Mutating a minibinder against a Caenorhabditis ZZ-type domain-containing protein

The target was a ZZ-type domain-containing protein from Caenorhabditis, and the sequence used may represent one domain of it. Its site was a patch of strands rich in aromatic side chains, bordered by a loop.

Target sequence: MDKSEELELVPPELRQAVEDEHNNPTEVWKSGMGQLVQCSGTPGKKVYVTFYTHLDKKIIELYLEEAYALDQISKVAAKLLPTVEWKVCSGTQYQTDFEFNSSRQVYDSIKTTLIYQFNYLLVRLERLHPIRPFDQEANCNECRQMILGHRFKCTECADFDICQRCEARSIHPEHAMLRIVSKGTTHIPHYITANAPRYVFA

Starting binder, 78 residues: SEETLEEIIEKMKKFYEYAVRMAERAKRGELSDFQKYPLRGPMEFLNNLIEKYLEKHPDNKELKELEKKIKKLMEEFQ

Modelled complex:
Amino acid sequence: MDKSEELELVPPELRQAVEDEHNNPTEVWKSGMGQLVQCSGTPGKKVYVTFYTHLDKKIIELYLEEAYALDQISKVAAKLLPTVEWKVCSGTQYQTDFEFNSSRQVYDSIKTTLIYQFNYLLVRLERLHPIRPFDQEANCNECRQMILGHRFKCTECADFDICQRCEARSIHPEHAMLRIVSKGTTHIPHYITANAPRYVFA
Amino acid sequence: SEETLEEIIEKMKKFYEYAVRMAERAKRGELSDFQKYPLRGPMEFLNNLIEKYLEKHPDNKELKELEKKIKKLMEEFQ
């Protein structure tokens, strides 16, 4: 598998969102506040910042200011991944070194190539709360494998579950199946199970 | 004002030339492991920067050649 094929496995929305924001940030990676965090109009040090997640990387050119560097990279991170909370760390795609706790620490972590003065910084965005969306903690009754992904639970059989692949083969067609996307969503409202036995006659 | 693509590529080439000289010293046993480790970060950075500019300039011959060269150097450099 070449690198192009590996990169295509990275969610396209991460790449697109970063490119769209980068290409249209325009007049604004100076502090937008113009007060204490504003930097009197003087641009900071030009730094190539590589933002890593566990899936992707993106290099963004920033002008980091010693007093505000953590706020600056945190604002970029929030624009890159607006729907997820991240810890802003030193690190790479495969390794998290430490969490940045101050702008001084960020600024002191800027590295310079020895000869040609590329200033760079490696930032790892670590998911604040790890999520395991596909661990259903159940095994498929057909293939006997652990269910990763959608769990299909029979609404009538005791303790009968099948994985997404086996459900696609319709191996249990005689009963309705409940599709469970997240393991915490197994509550079935009474109106769904209103297949009550007949016990009252006219 | 802002650096042109040609200026950036020239910096990349000069950095690559430096990395080659250091790799040759390492092959001759003139560098300890501690002297080698400072080179891995800069080489990874260069590779990442080349990839960034190739996204915007996918047909640029010099960037393609630099990409091949740095990746080969990283493989040869322990």
């Amino acid at each position: 598998m070449d690198k192009s094929e590996e990169l295509e496995l990275v969610p396209p929305e991460l790449r697109q969102a970063v490119e769209d924001e980068h290409n249209n940030p325009t007049e604004v990676w100076k502090s937008g506040m113009g007060q204490l965090v504003q930097c009197s109009g003087t641009p900071g040090k030009k730094v190539y910042v590589t933002f890593y997640t566990h899936l992707d990387k993106k290099i963004i050119e920033l002008y980091l200011e010693e007093a505000y560097a953590l706020d600056q990279i945190s604002k970029v991170a929030a624009k890159l991944l607006p729907t997820v909370e991240w810890k802003v760390c030193s690190g790479t795609q495969y390794q998290t070194d430490f969490e940045f706790n101050s702008s001084r620490q960020v600024y002191d972590s800027i590295k310079t190539t020895l000869i040609y003065q590329f200033n760079y910084l490696l930032v790892r965005l670590e998911r604040l709360h790890p999520i395991r969306p596909f661990d259903q903690e159940a095994n498929c009754n057909e293939c006997r494998q652990m269910i990763l992904g959608h769990r299909f639970k029979c609404t009538e059989c005791a303790d009968f579950d099948i994985c997404q692949r086996c459900e696609a083969r319709s191996i249990h067609p005689e009963h309705a199946m409940l599709r469970i996307v997240s393991k915490g969503t197994t509550h079935i409202p009474h109106y769904i199970t209103a297949n009550a036995p007949r016990y009252v006659f006219a | 004002s802002e650096e042109t693509l040609e200026e950036i590529i020239e910096k990349m080439k000069k950095f690559y030339e430096y990395a080659v000289r250091m790799a040759e010293r390492a092959k001759r046993g003139e560098l300890s492991d501690f002297q080698k480790y400072p080179l891995r970060g800069p080489m990874e950075f260069l590779n990442n920067l080349i990839e960034k500019y190739l996204e915007k300039h996918p047909d640029n011959k010099e960037l393609k050649e630099l990409e091949k060269k740095i990746k080969k150097l990283m493989e040869e450099f322990q």

Initially, the binder's second helix lay across the strands, with Phe45 and Leu49 against target Tyr48 and Phe118, and Glu44, Asn48 and Glu51 making polar contacts with target Tyr52 or Lys57. Its first helix met the target loop from Thr113 to Phe118. All structures and binding outcomes here were computed, and none was measured. Each step was compared with the parent sequence, meaning the best design up to that point.

The first step combined p.Lys11Leu and p.Tyr53Pro in the binder, and computed binding went down. Lys11 had rested on target Phe118, while Tyr53 only grazed target Tyr48. The variant could not be placed reliably. Proline lacks the backbone amide hydrogen that a helix needs and may have distorted the second helix, although the loss of Lys11 could also have contributed.

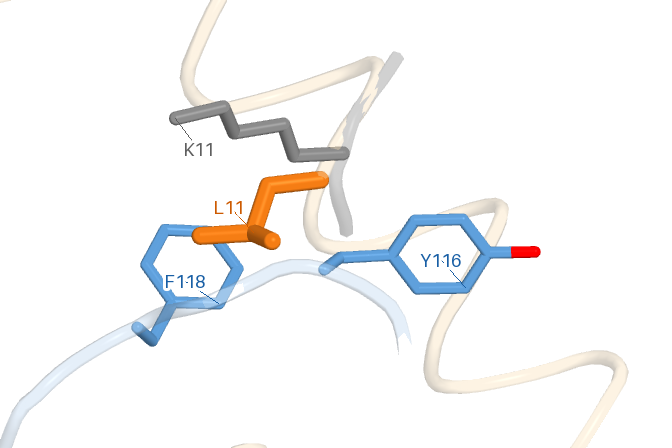
The p.Lys11Leu mutation is laid onto the parent pose near target Tyr116 and Phe118, with the old side chain gray, the new one orange and target residues blue. The close-ups each come from a single predicted structure, whose polar contacts are dashed; a bond that most other predictions lack is treated as absent in the text.

With p.Ala19Ile and p.Pro42Ala, the binder became far more likely to bind, by the model. Position 19, in the first helix, had no steady target contact before or after, and position 42, in the second, still only brushed target Tyr120. The pose shifted, however: binder Lys11 gained packing and a backbone hydrogen bond at target Gln117, and binder Phe15 reached target Tyr116. Removing a helical proline or improving internal packing may have helped indirectly. Both mutations entered the parent sequence.

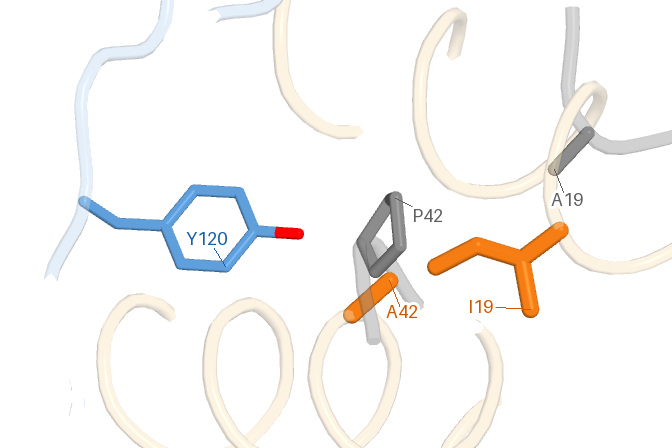
The p.Pro42Ala and p.Ala19Ile mutations are shown with target Tyr120.

Next came p.Phe45Tyr and p.Leu49Ile, which were expected to hurt greatly. Both original residues had packed from the second helix against target Tyr48, Ile59 and Phe118, with Phe45 also reaching Tyr120. No dependable pose remained. Even conservative changes may fit such a patch poorly, since tyrosine adds a hydroxyl that needs a partner and isoleucine branches close to the backbone.

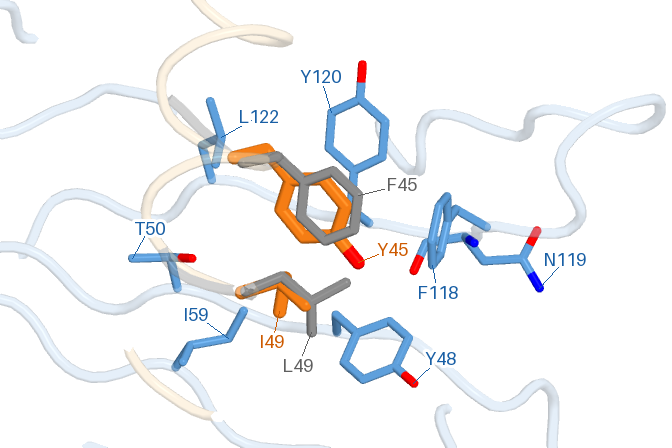
The p.Phe45Tyr and p.Leu49Ile mutations are laid onto the parent pose near target Tyr48, Ile59, Phe118 and Tyr120.

Computed binding went up with p.Tyr37Lys and p.Pro38Arg, early in the second helix. Tyr37 had packed against target Gln95 and hydrogen-bonded to Asp97; in the shifted pose, Lys37 formed a salt bridge with that aspartate. Arg38 lay against target Lys111, where proline had made no steady contact. The salt bridge and the removal of another proline may have outweighed having two positive charges close together. Both mutations were carried forward.

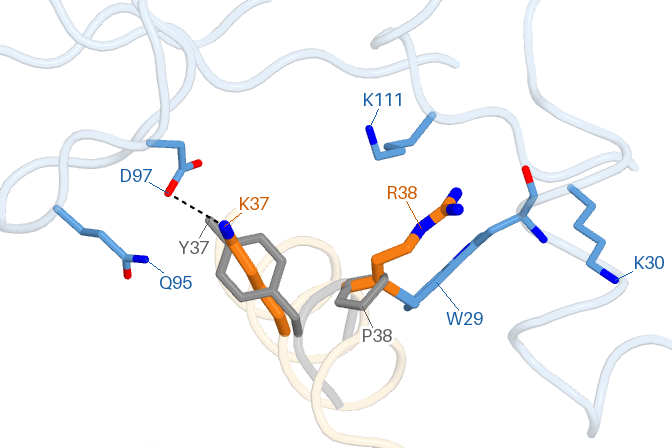
For p.Tyr37Lys and p.Pro38Arg, the old binder is laid onto the new pose near target Gln95, Asp97 and Lys111.

The pairing of p.Tyr18Glu and p.Gln35Glu left the binder less likely to bind, by the model. Tyr18 had packed on target Tyr116, whereas Glu18 lay against Leu114 and Ile115 and hydrogen-bonded to the Leu114 backbone. Position 35 still lacked a steady contact. As the pose moved, binder Lys14 and Phe15 lost target Tyr116, and Lys11 lost its hydrogen bond to target Gln117. The new contacts apparently did not make up for these losses along the loop.

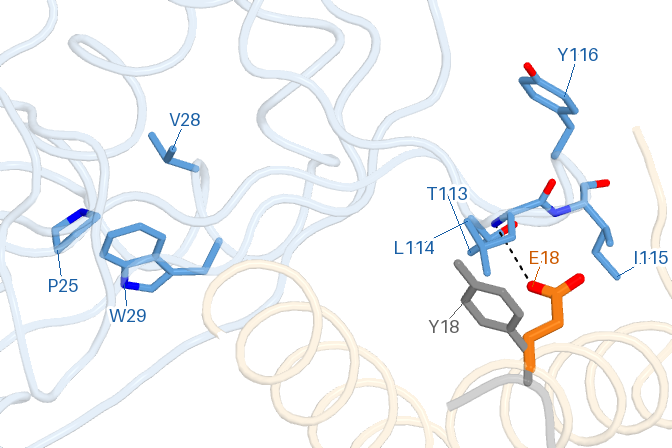
The p.Tyr18Glu mutation is shown beside target Leu114, Ile115 and Tyr116.

Combining p.Arg38Asp with p.Phe45Tyr sent computed binding sharply down. Aspartate might have complemented target Lys111 better than arginine did, but the variant had no credible pose in which to check this. Tyrosine again replaced the phenylalanine nestled among target Tyr48, Ile59, Phe118 and Tyr120, making it a suspect without clearing the aspartate.

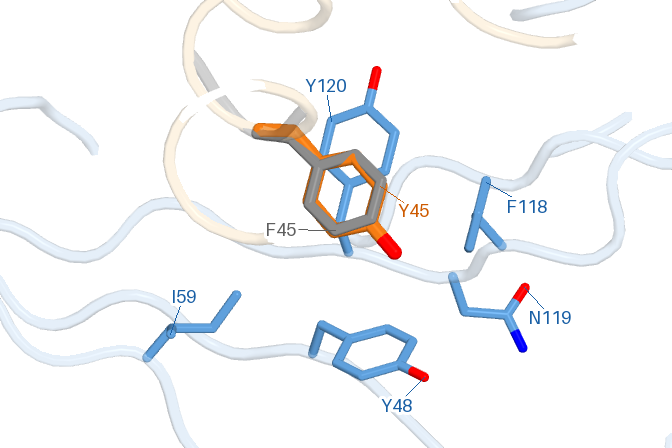
The p.Phe45Tyr mutation is laid onto the parent pose among target Tyr48, Ile59, Phe118 and Tyr120.

The step carrying p.Phe15Leu and p.Arg38Phe was expected to hurt considerably. In the first helix, Leu15 retained contact with target Thr113 and Phe118 but no longer reached Tyr116. Phe38 still packed on target Lys111, now without the charge repulsion. Elsewhere, binder Lys11 lost both its packing and its hydrogen bond at target Gln117, so a looser hold on the loop may explain the decline.

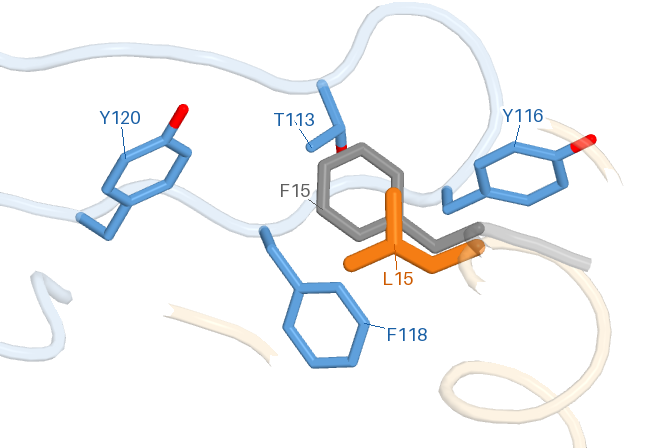
The p.Phe15Leu mutation is shown with target Thr113, Tyr116 and Phe118.

With p.Leu31Phe and p.Phe45Tyr, the model judged the binder much less likely to bind. Leu31 sat in a binder loop without steady target contact, while Phe45 occupied the aromatic patch, and the variant's placement was uncertain. Tyr45 had now accompanied a large predicted loss alongside three different mutations. That suggested its hydroxyl was poorly accommodated, although it was never tested alone.

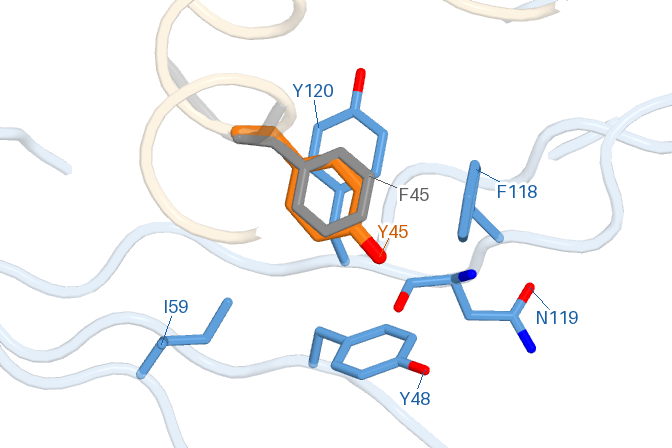
The p.Phe45Tyr mutation, here paired with p.Leu31Phe, is laid onto the parent pose near target Tyr48, Phe118 and Tyr120.

Computed binding fell steeply after p.Leu39Trp and p.Ala42Ile. Position 39 made no steady target contact with either side chain. Ile42 packed against target Tyr120, which alanine had only skimmed, and binder Tyr18 gained target Ile115. However, binder Lys11 came away from target Gln117, and binder Arg38 stopped packing on target Lys111. Extra bulk on the second helix may have improved one contact at the expense of the wider fit.

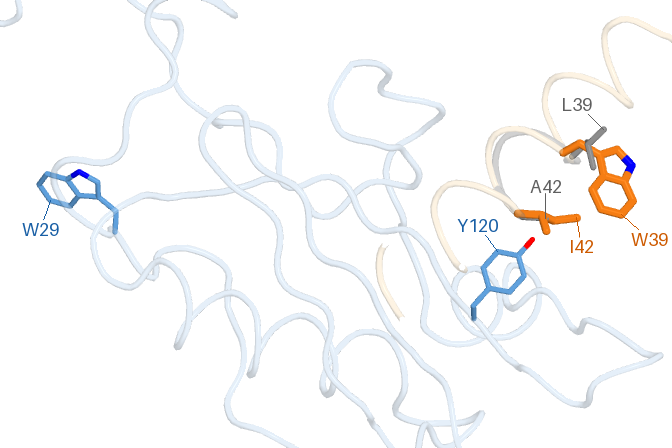
The p.Ala42Ile and p.Leu39Trp mutations are shown with target Trp29 and Tyr120.

For p.Lys14Arg together with p.Glu51Arg, the prediction was a large drop in binding. Arg14 packed on target Tyr116 as lysine had. At position 51, a salt bridge with target Lys57 gave way to two neighboring positive charges, and binder Asn48 lost its hydrogen bond to target Thr50. The charge reversal was the more plausible cause, since it replaced attraction with repulsion.

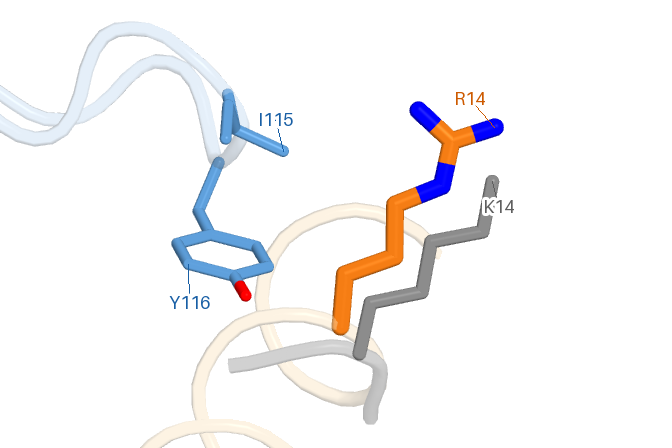
The p.Lys14Arg mutation is shown beside target Ile115 and Tyr116.

When p.Phe15Leu was paired with p.Arg38Ala, computed binding went down. Leu15 again missed target Tyr116, and Ala38 left target Lys111, making only glancing contact with Tyr120. In the shifted pose, binder Tyr18 traded target Tyr116 for Ile115 and binder Glu44 gained packing on target Tyr52, but Lys11 again lost target Gln117. The decline was smaller than with Leu15 and Phe38, suggesting that alanine was the better tolerated replacement at position 38.

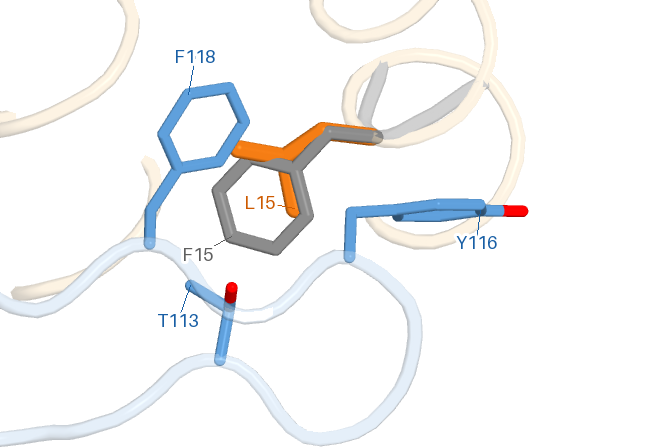
For p.Phe15Leu, the old binder is laid onto the new pose near target Thr113, Tyr116 and Phe118.

The mutations p.Gln35Asp and p.Phe45Lys were expected to hurt badly. Gln35 had no steady target contact to lose, but Phe45 was central to the hydrophobic interface, and the model found no convincing arrangement for the variant. Lysine would remove the aromatic ring and put a charge among largely nonpolar neighbors, which probably suited the patch poorly.

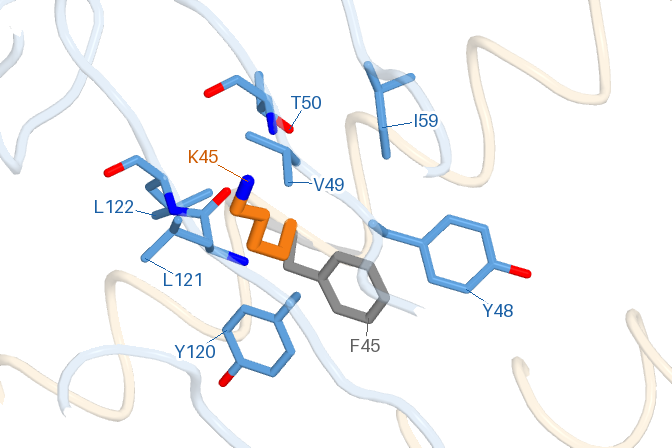
The p.Phe45Lys mutation is laid onto the parent pose near target Tyr48, Ile59 and Tyr120.

A binder bearing p.Gln35Leu and p.Glu44Thr was far less likely to bind, by the model. Glu44 had hydrogen-bonded to target Tyr52, while Gln35 had no regular partner, and the variant's pose was unreliable. Threonine is shorter than glutamate and less favorable in a helix, so it may have failed to reach the tyrosine. The lost bond alone did not clearly explain so large an effect.

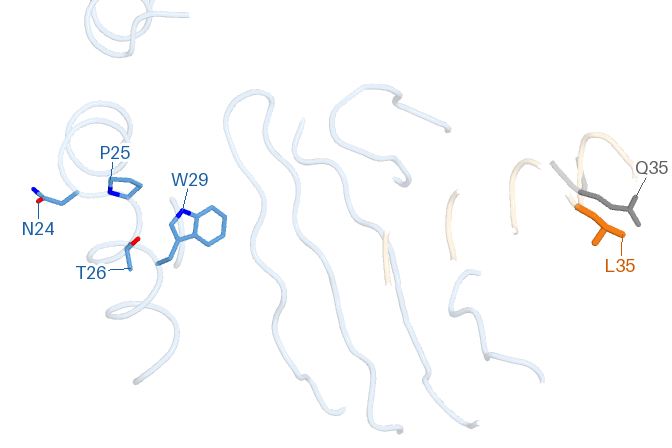
The p.Gln35Leu mutation is laid onto the parent pose near target Asn24, Pro25, Thr26 and Trp29.

Introducing p.Asn48Trp and p.Lys52Tyr lowered computed binding substantially. Asn48 had hydrogen-bonded to target Thr50, Tyr52 and Lys57, and both it and binder Lys52 had packed on target Ile59. The variant could not be positioned with confidence. Tryptophan could hardly reproduce that compact polar network, and two new rings may have crowded the helix against the strands.

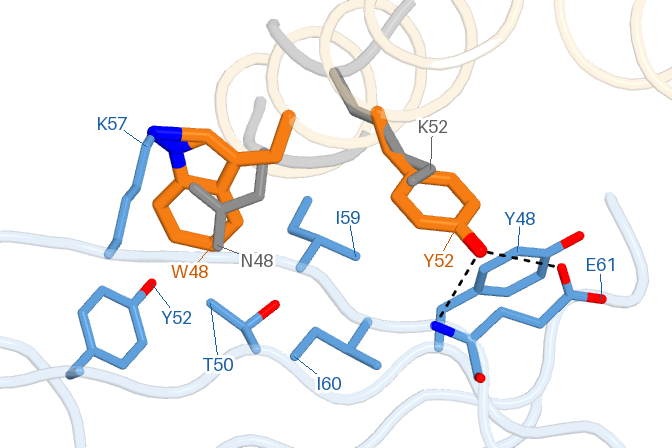
The p.Asn48Trp and p.Lys52Tyr mutations are laid onto the parent pose near target Thr50, Tyr52, Lys57 and Ile59.

With p.Met12Ala and p.Phe15Ser in the first helix, computed binding went up. Ala12, like methionine, only grazed target Phe118, and Ser15 replaced the ring's packing on Thr113, Tyr116 and Phe118 with light contacts along the loop. The pose shifted: binder Ile8 left target Phe118, and Lys14 and Tyr18 left target Tyr116. In exchange, Tyr18 packed on target Pro11 and hydrogen-bonded to the backbone of target Leu9, while binder Glu3 formed a salt bridge with target Lys46. The two smaller side chains may have permitted a fit that the Leu15 variants had not reached. Both joined the parent sequence.

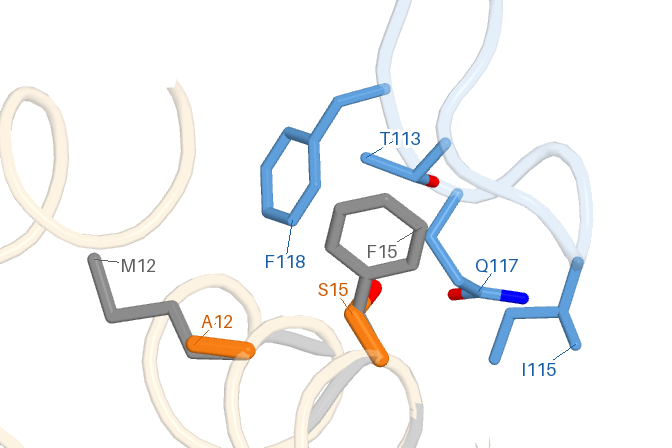
For p.Phe15Ser and p.Met12Ala, the old binder is laid onto the new pose near target Thr113, Ile115, Gln117 and Phe118.

The combination of p.Tyr18Phe and p.Arg38Ser was expected to hurt. Lacking the hydroxyl, Phe18 lost the hydrogen bond to the target Leu9 backbone and kept only Leu114 from its former packing. In this parent, Arg38 had formed a salt bridge with target Glu6 and packed on Leu9 and Lys111; Ser38 merely brushed target Tyr120. Binder Leu31 and Phe34 also lost contacts with the target's N-terminal helix, and binder Glu2 came close to the like-charged target Glu61. Either mutation could have loosened the hold on that helix.

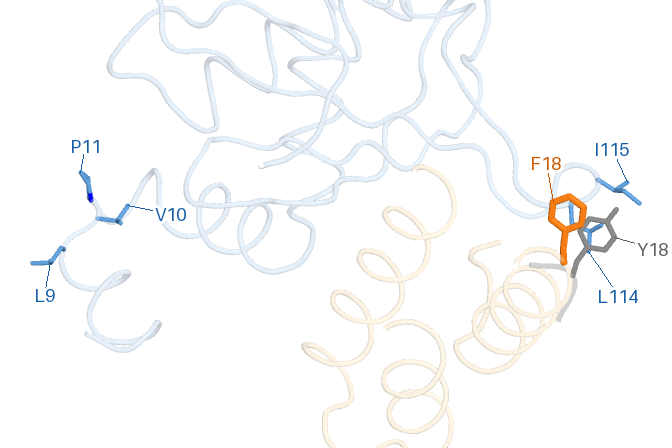
The p.Tyr18Phe mutation is shown with target Leu9, Pro11, Leu114 and Ile115.

The best design overall carried p.Met12Ala, p.Phe15Ser, p.Ala19Ile, p.Tyr37Lys, p.Pro38Arg and p.Pro42Ala. Its interface was confidently predicted, and it was far more likely to bind than the starting design, by the model.

Final binder: SEETLEEIIEKAKKSYEYIVRMAERAKRGELSDFQKKRLRGAMEFLNNLIEKYLEKHPDNKELKELEKKIKKLMEEFQ

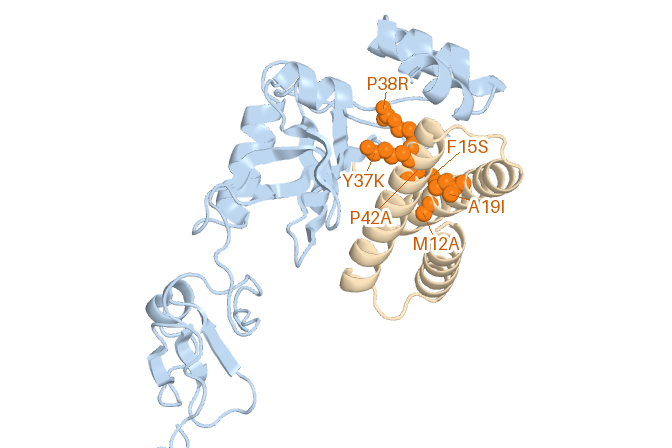
The final complex shows the target in pale blue, the binder in pale orange and side chains that differ from the start as orange spheres.

Because the mutations came in pairs, the preferences at single positions remained inferences. The predictions favored a hydrophobic center, with binder Phe45 and Leu49 on the patch around target Tyr48 and Phe118. Around it, they favored matched polar residues: Glu44 for target Tyr52, a compact Asn48 for Thr50, Tyr52 and Lys57, an acidic residue at 51 for Lys57, and Lys37 for Asp97. Along the target loop, they favored Lys11 bonded to the Gln117 backbone, with small residues at 12 and 15 taken together. Binder Tyr18 and Arg38 suited the target's N-terminal region, offering a hydroxyl to the Leu9 backbone and a positive charge to Glu6. The model's results argued against proline within the second helix, a hydroxyl or charge at 45, a positive charge at 51, and added bulk at 39 and 42 or at 48 and 52.